A tryptophan in a loop, with a proline just before it and acidic residues just beyond, marks this site on a DUF4326 domain-containing protein from Alphaproteobacteria. The binder is a 120-residue nanobody, and both chains are numbered sequentially, without an antibody scheme.

Target sequence: MMPQRIQLKRTKGWRLPADAVKVDRSTRWGNPWRVGEPDITDAAEAVRRFAHAVEGFMSNGSYCRPVAHPDSHIGRIISGIGDLRGKDLACWCPLDQPCHADVLLRLANRGDERDG

Starting nanobody: ELQLVESGGGLVQAGGSLTVSCAASGDISGIEMMGWSRQAPGKERELVAEISHGGSTYYADTVKGRFTISRDNAKNTLYLQMNSLKPEDTAMYYCAAFQRIREYQFERHWGQGTQVTVSG

All structures and binding effects described here are computed predictions, not laboratory measurements. Initially, the target's Trp33 meets binder Met33, Pro32 meets two phenylalanines from CDR3, and the Glu37–Asp39 stretch meets CDR3 and the framework. Each mutant is ranked against the parent, the best design so far, which stays in place unless a mutant outranks it.

## Mutant 1: E32N and G54F

Together, E32N and G54F are expected to weaken the complex. In the parent, Glu32 of CDR1 rests against target Ser72 and His73, while Gly54 of CDR2 only grazes target Val67, Ala68 and His69. The mutant cannot be placed reliably, and this pair alone cannot show which substitution is responsible.

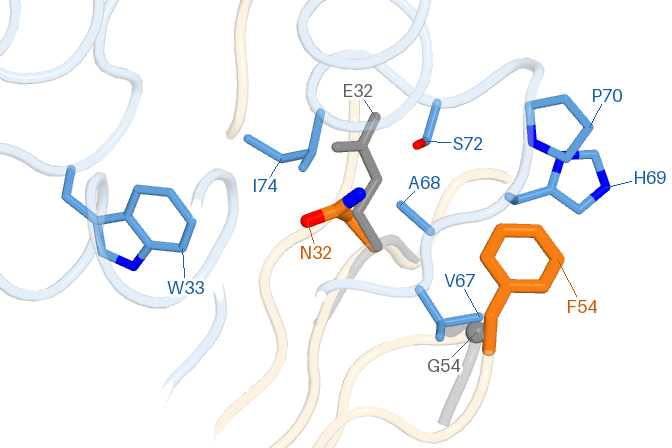
E32N and G54F are overlaid on the parent's pose near target Val67, His69 and Ser72, with old side chains gray, new ones orange and target residues blue. Throughout, dashed lines are the polar contacts of just the one model drawn; a bond that most other predictions lack is treated as absent in the text.

## Mutant 2: E32N

E32N alone is a predicted loss for binding, again with an uncertain pose. Binder Glu32 hydrogen-bonds to the backbone of target His73, and the shorter, neutral asparagine may be unable to reproduce that bond.

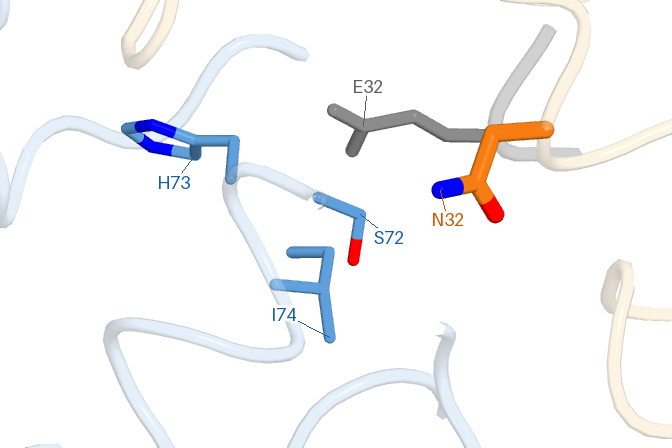
E32N is overlaid on the parent's pose beside target Ser72, His73 and Ile74.

## Mutant 3: Y59L

Y59L is likely a wash, according to the prediction. Neither tyrosine nor leucine at this CDR2 position touches the target consistently, which probably explains the indifference.

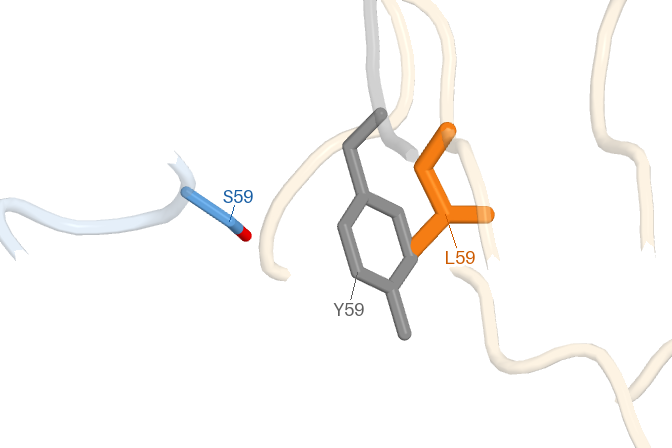
Y59L is shown with target Ser59.

## Mutant 4: Y104L and R108K

For Y104L with R108K, the computed verdict is worse. In the parent's CDR3, Tyr104 lies against target Thr27 and Arg28, and Arg108 forms a salt bridge with target Asp39. Lysine keeps the charge, so the missing ring or guanidinium group may matter, but no dependable pose emerges to distinguish them.

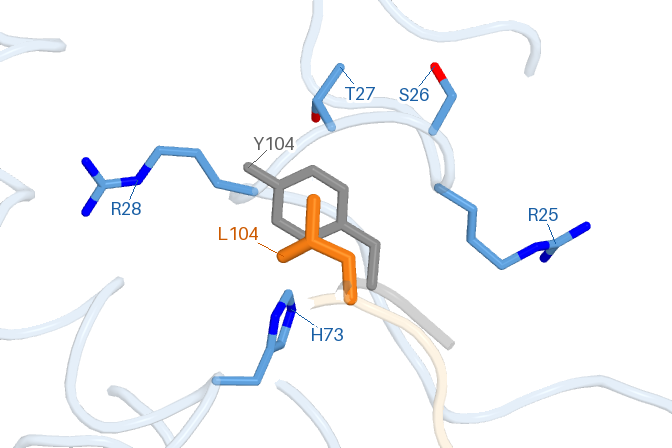
Y104L is overlaid on the parent's pose near target Thr27 and Arg28.

## Mutant 5: H53S

Owing to H53S, the modelled complex strengthens. His53 of CDR2 leans on target His69, whereas serine hydrogen-bonds to that residue's backbone, and binder Tyr104 gains contact with target Ser26. A small hydroxyl side chain may approach the main chain more easily than a ring. This mutant becomes the parent.

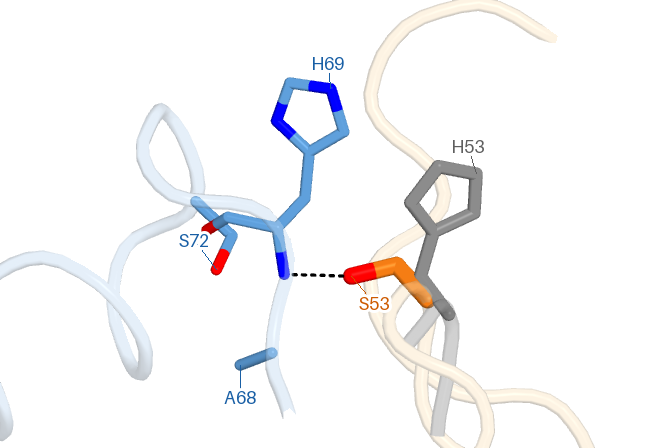
H53S is shown with target Ala68, His69 and Ser72.

## Mutant 6: F106E

F106E is a large predicted loss for binding. Phe106 of CDR3 nestles against target Pro32 and His73, while the mutant finds no convincing placement. Glutamate probably sacrifices ring packing and puts a charge against nonpolar surface.

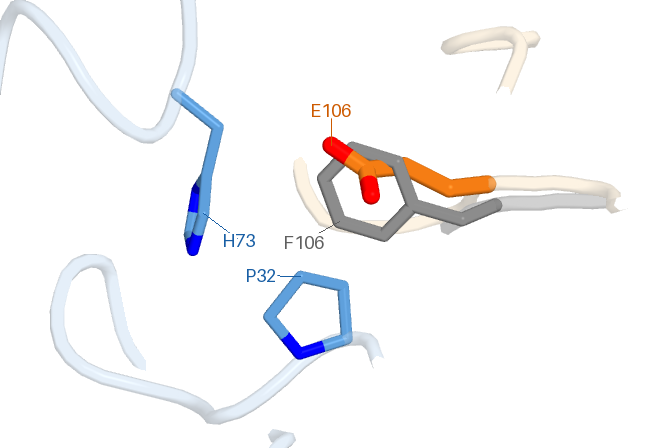
F106E is overlaid on the parent's pose beside target Pro32 and His73.

## Mutant 7: S53L and F106Y

S53L with F106Y is likely a major setback for modelled binding. Leucine lacks the hydroxyl that binder Ser53 offers the backbone of target His69, and tyrosine adds a hydroxyl near target Pro32 and His73. The pose is unreliable, and either change could contribute.

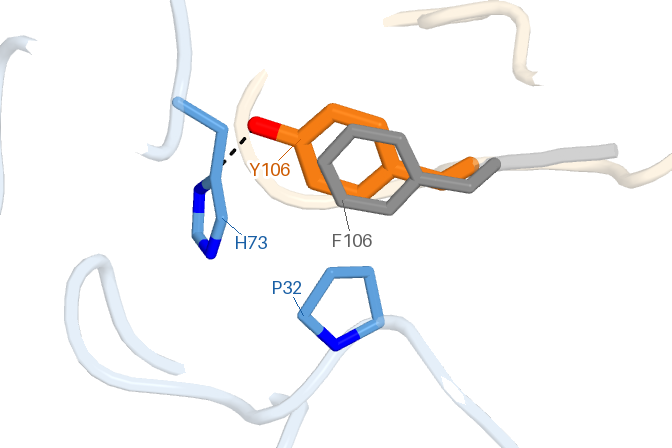
F106Y is shown with target Pro32 and His73.

## Mutant 8: E50I

The computed call on E50I is far worse. In this parent, Glu50 of CDR2 forms a salt bridge with target Arg49. Isoleucine would set a hydrocarbon beside that charge, a plausible mismatch, although the mutant's placement is too uncertain to confirm it.

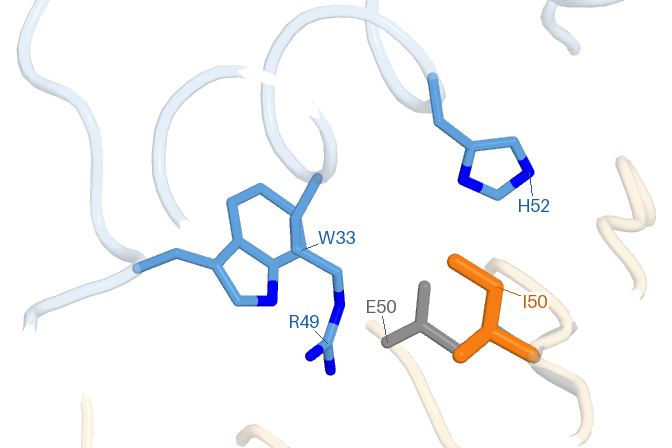
E50I is overlaid on the parent's pose near target Trp33, Arg49 and His52.

## Mutant 9: R100E and R102S

With R100E and R102S, the predicted complex stays about as strong as before. Binder Glu100 turns a like-charge encounter with target Arg76 into a salt bridge, and position 102 makes no lasting contact either way. However, CDR2 loses hydrogen bonds to the backbone of target Val67 and His69, perhaps cancelling the benefit. Neither substitution is kept.

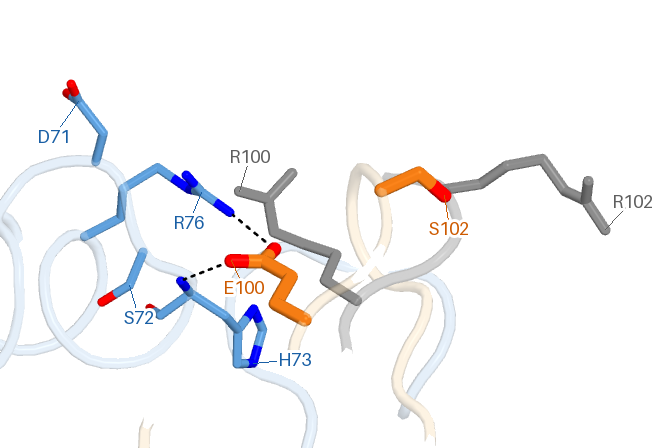
R100E and R102S are shown with target Asp71, His73 and Arg76.

## Mutant 10: R108Q

R108Q is expected to weaken the complex greatly, and it leaves the pose unresolved. Binder Arg108 touches target Glu37 and pairs with Asp39, but also sits near target Arg49. Neutral glutamine removes both attraction and repulsion, and the attraction apparently matters more.

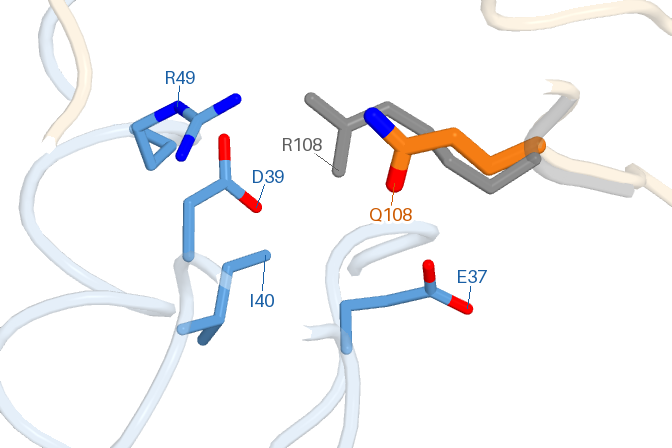
R108Q is overlaid on the parent's pose near target Glu37, Asp39 and Arg49.

## Mutant 11: F98L

F98L is a large predicted gain for binding. Phe98 of CDR3 contacts target Pro32, whereas leucine reaches Trp33 as well, suggesting that a branched side chain fits this corner better than a flat ring. Binder Glu32 also gains a hydrogen bond to the backbone of target Ile74. F98L joins H53S in the parent.

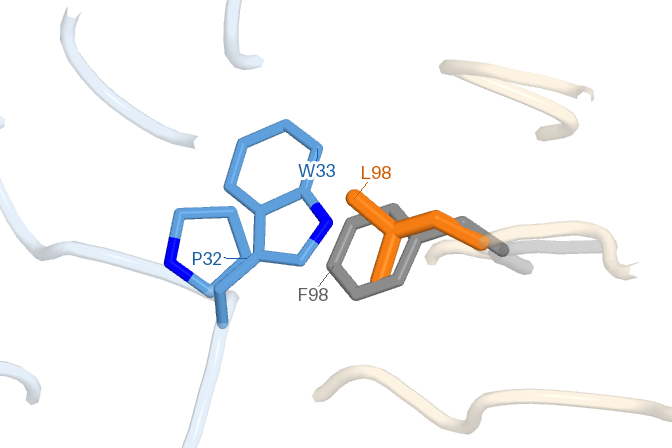
F98L is shown with target Pro32 and Trp33.

## Mutant 12: S52Y and G54R

S52Y with G54R is likely a setback for predicted binding. Binder Ser52 and Gly54 both hydrogen-bond to the backbone of target Val67. Tyrosine instead rests on target Ala53 and arginine on His69, packing that may not repay the lost bonds.

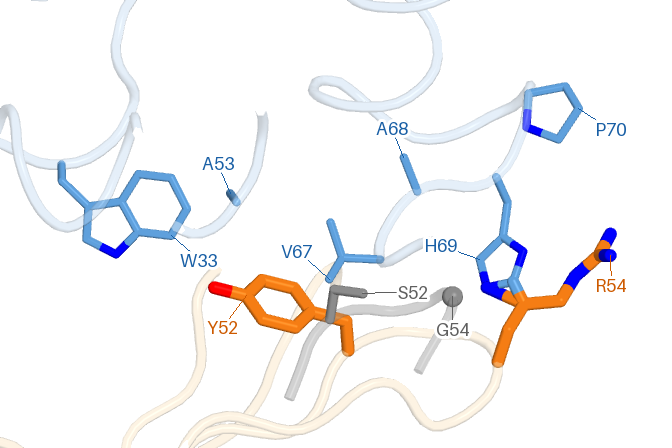
S52Y and G54R are shown with target Ala53, Val67 and His69.

## Mutant 13: M33N and G54W

For M33N with G54W, the computed verdict is better. Binder Asn33 keeps methionine's contact with target Trp33 but releases Ala53. Binder Trp54 trades glycine's bond to target Val67 for a backbone bond to Asn60, and spreads across target Ala53, Phe57, Ser72 and Ile74.

Covering this largely nonpolar patch plausibly helps, although neither substitution is tested alone. The gain comes despite binder Glu50 losing its salt bridge with target Arg49. Both substitutions enter the parent.

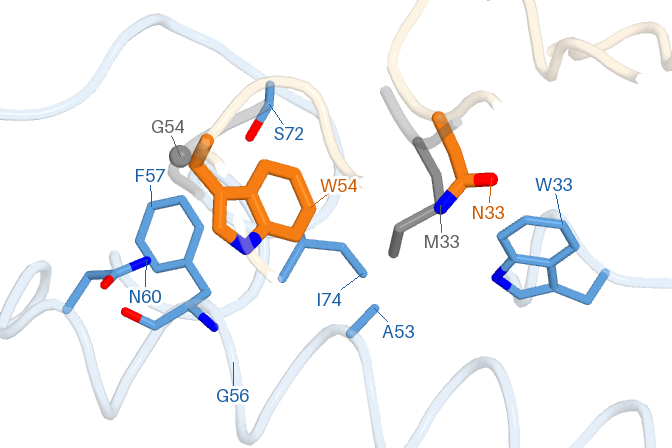
M33N and G54W are shown with target Trp33, Ala53, Phe57 and Ile74.

## Mutant 14: E32T

Owing to E32T, the modelled complex weakens sharply. Threonine keeps none of glutamate's hold on target Ser72 and His73, and binder Trp54 also slips from Ser72. Like asparagine, threonine may be too short.

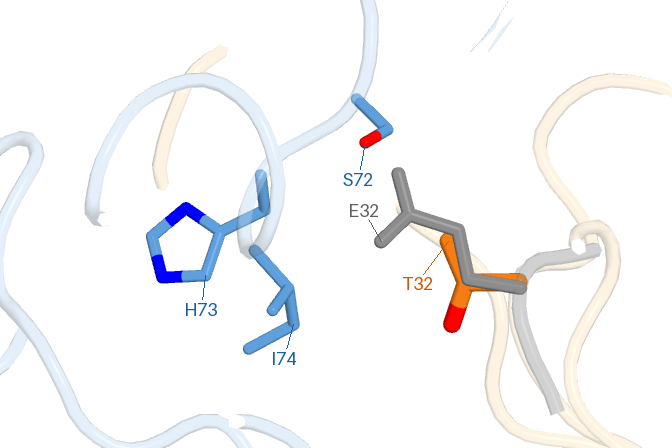
E32T is shown with target Ser72, His73 and Ile74.

## Mutant 15: E32M and Y104L

E32M and Y104L together are expected to weaken the complex severely. Binder Met32 reaches target His73 but cannot make glutamate's hydrogen bond, while Leu104 touches target Ser26 and Thr27 instead of Thr27 and Arg28. Their separate costs are unknown.

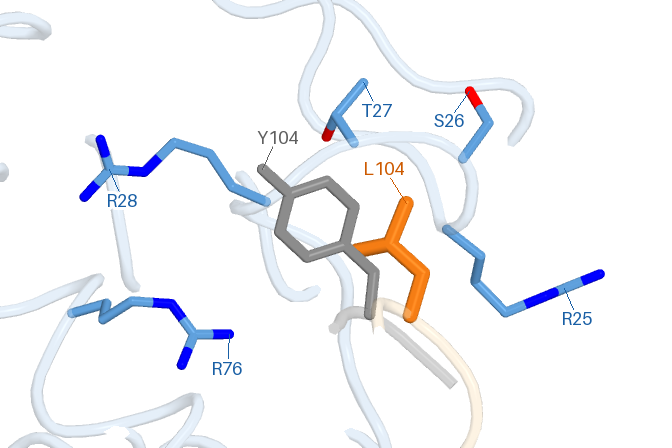
Y104L is shown with target Ser26, Thr27 and Arg28.

## Mutant 16: F106Y

F106Y alone is a predicted loss for binding. Tyrosine preserves the packing against target Pro32 and His73 and even adds a hydrogen bond to His73, so the contacts do not explain the result.

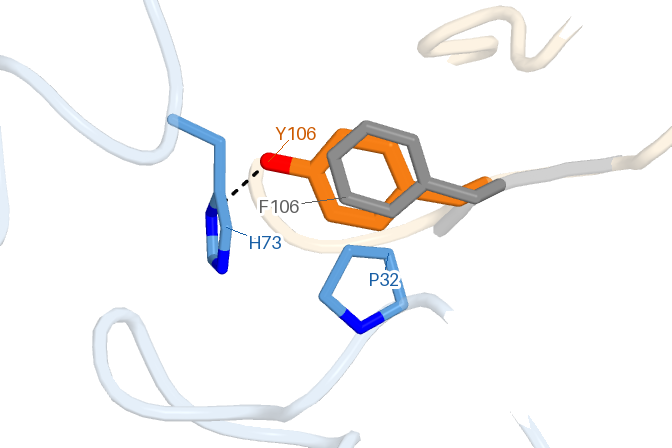
F106Y is shown beside target Pro32 and His73.

## Mutant 17: N33Q and R108Y

N33Q with R108Y is likely a setback for computed binding. Binder Gln33 still touches target Trp33. Binder Tyr108 retains contact with target Trp33 and Glu37, but exchanges the Asp39 salt bridge for a hydrogen bond to Arg49. A cost from the lost charge would agree with R108Q, though N33Q may contribute.

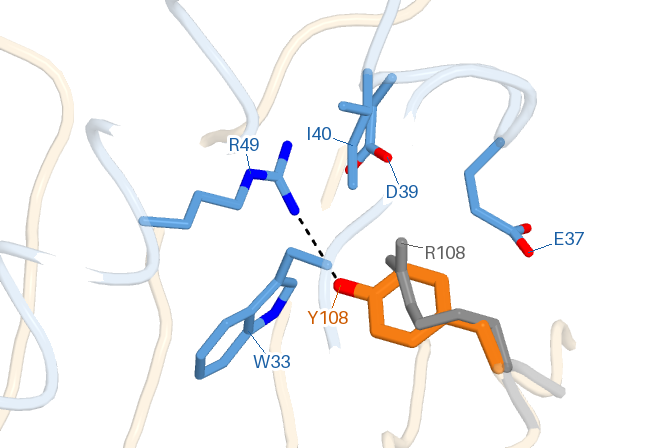
R108Y is shown with target Trp33, Glu37, Asp39 and Arg49.

## Mutant 18: Y58I

The computed call on Y58I is worse. Tyr58 of CDR2 spans target Arg48 and His52, whereas isoleucine reaches only His52. The backbones of binder Trp54 and Thr57 also lose their bonds to the target, suggesting that the ring helps seat the loop.

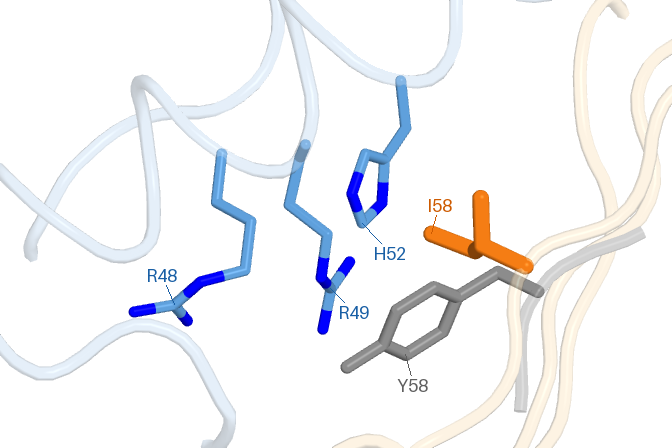
Y58I is shown with target Arg48, Arg49 and His52.

## What the target favors

The best design carries M33N, H53S, G54W and F98L. It ranks far above the start in predicted binding, and its interface is modelled with confidence.

Its sequence: ELQLVESGGGLVQAGGSLTVSCAASGDISGIENMGWSRQAPGKERELVAEISSWGSTYYADTVKGRFTISRDNAKNTLYLQMNSLKPEDTAMYYCAALQRIREYQFERHWGQGTQVTVSG

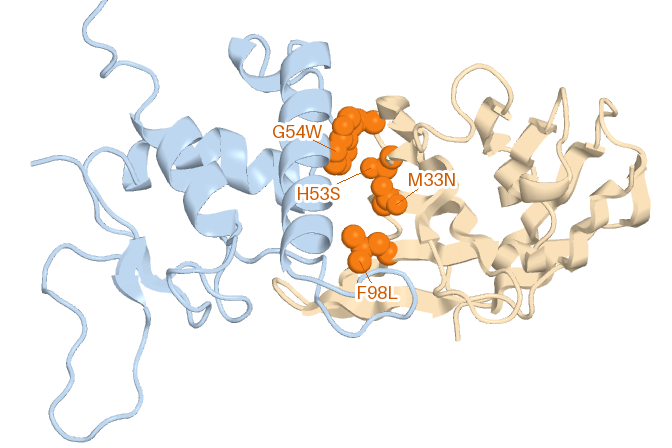
The whole complex shows the target in pale blue and the binder in pale orange, with side chains that differ from the start as orange spheres.

The predictions favor closely fitted nonpolar side chains around target Pro32 and Trp33: leucine at binder position 98 and phenylalanine at 106. They also favor binder Glu32 for reaching the backbone of target His73, and Arg108 for pairing with target Asp39. In CDR2, they prefer a small polar Ser53, an aromatic Tyr58 and, in company with Asn33, a broad Trp54 over the patch around target Phe57. Binder Tyr104 seems worth keeping, although it is changed only in pairs, and framework Ser37, Arg45 and Trp110 line the target's acidic loop but remain untested.

The predictions argue against shortening or neutralizing binder Glu32, removing the charge of Arg108, adding polarity at position 106, or putting isoleucine in place of Glu50. They also show that an extra hydrogen bond or salt bridge need not improve a design, so each must be weighed against the fit of the whole interface.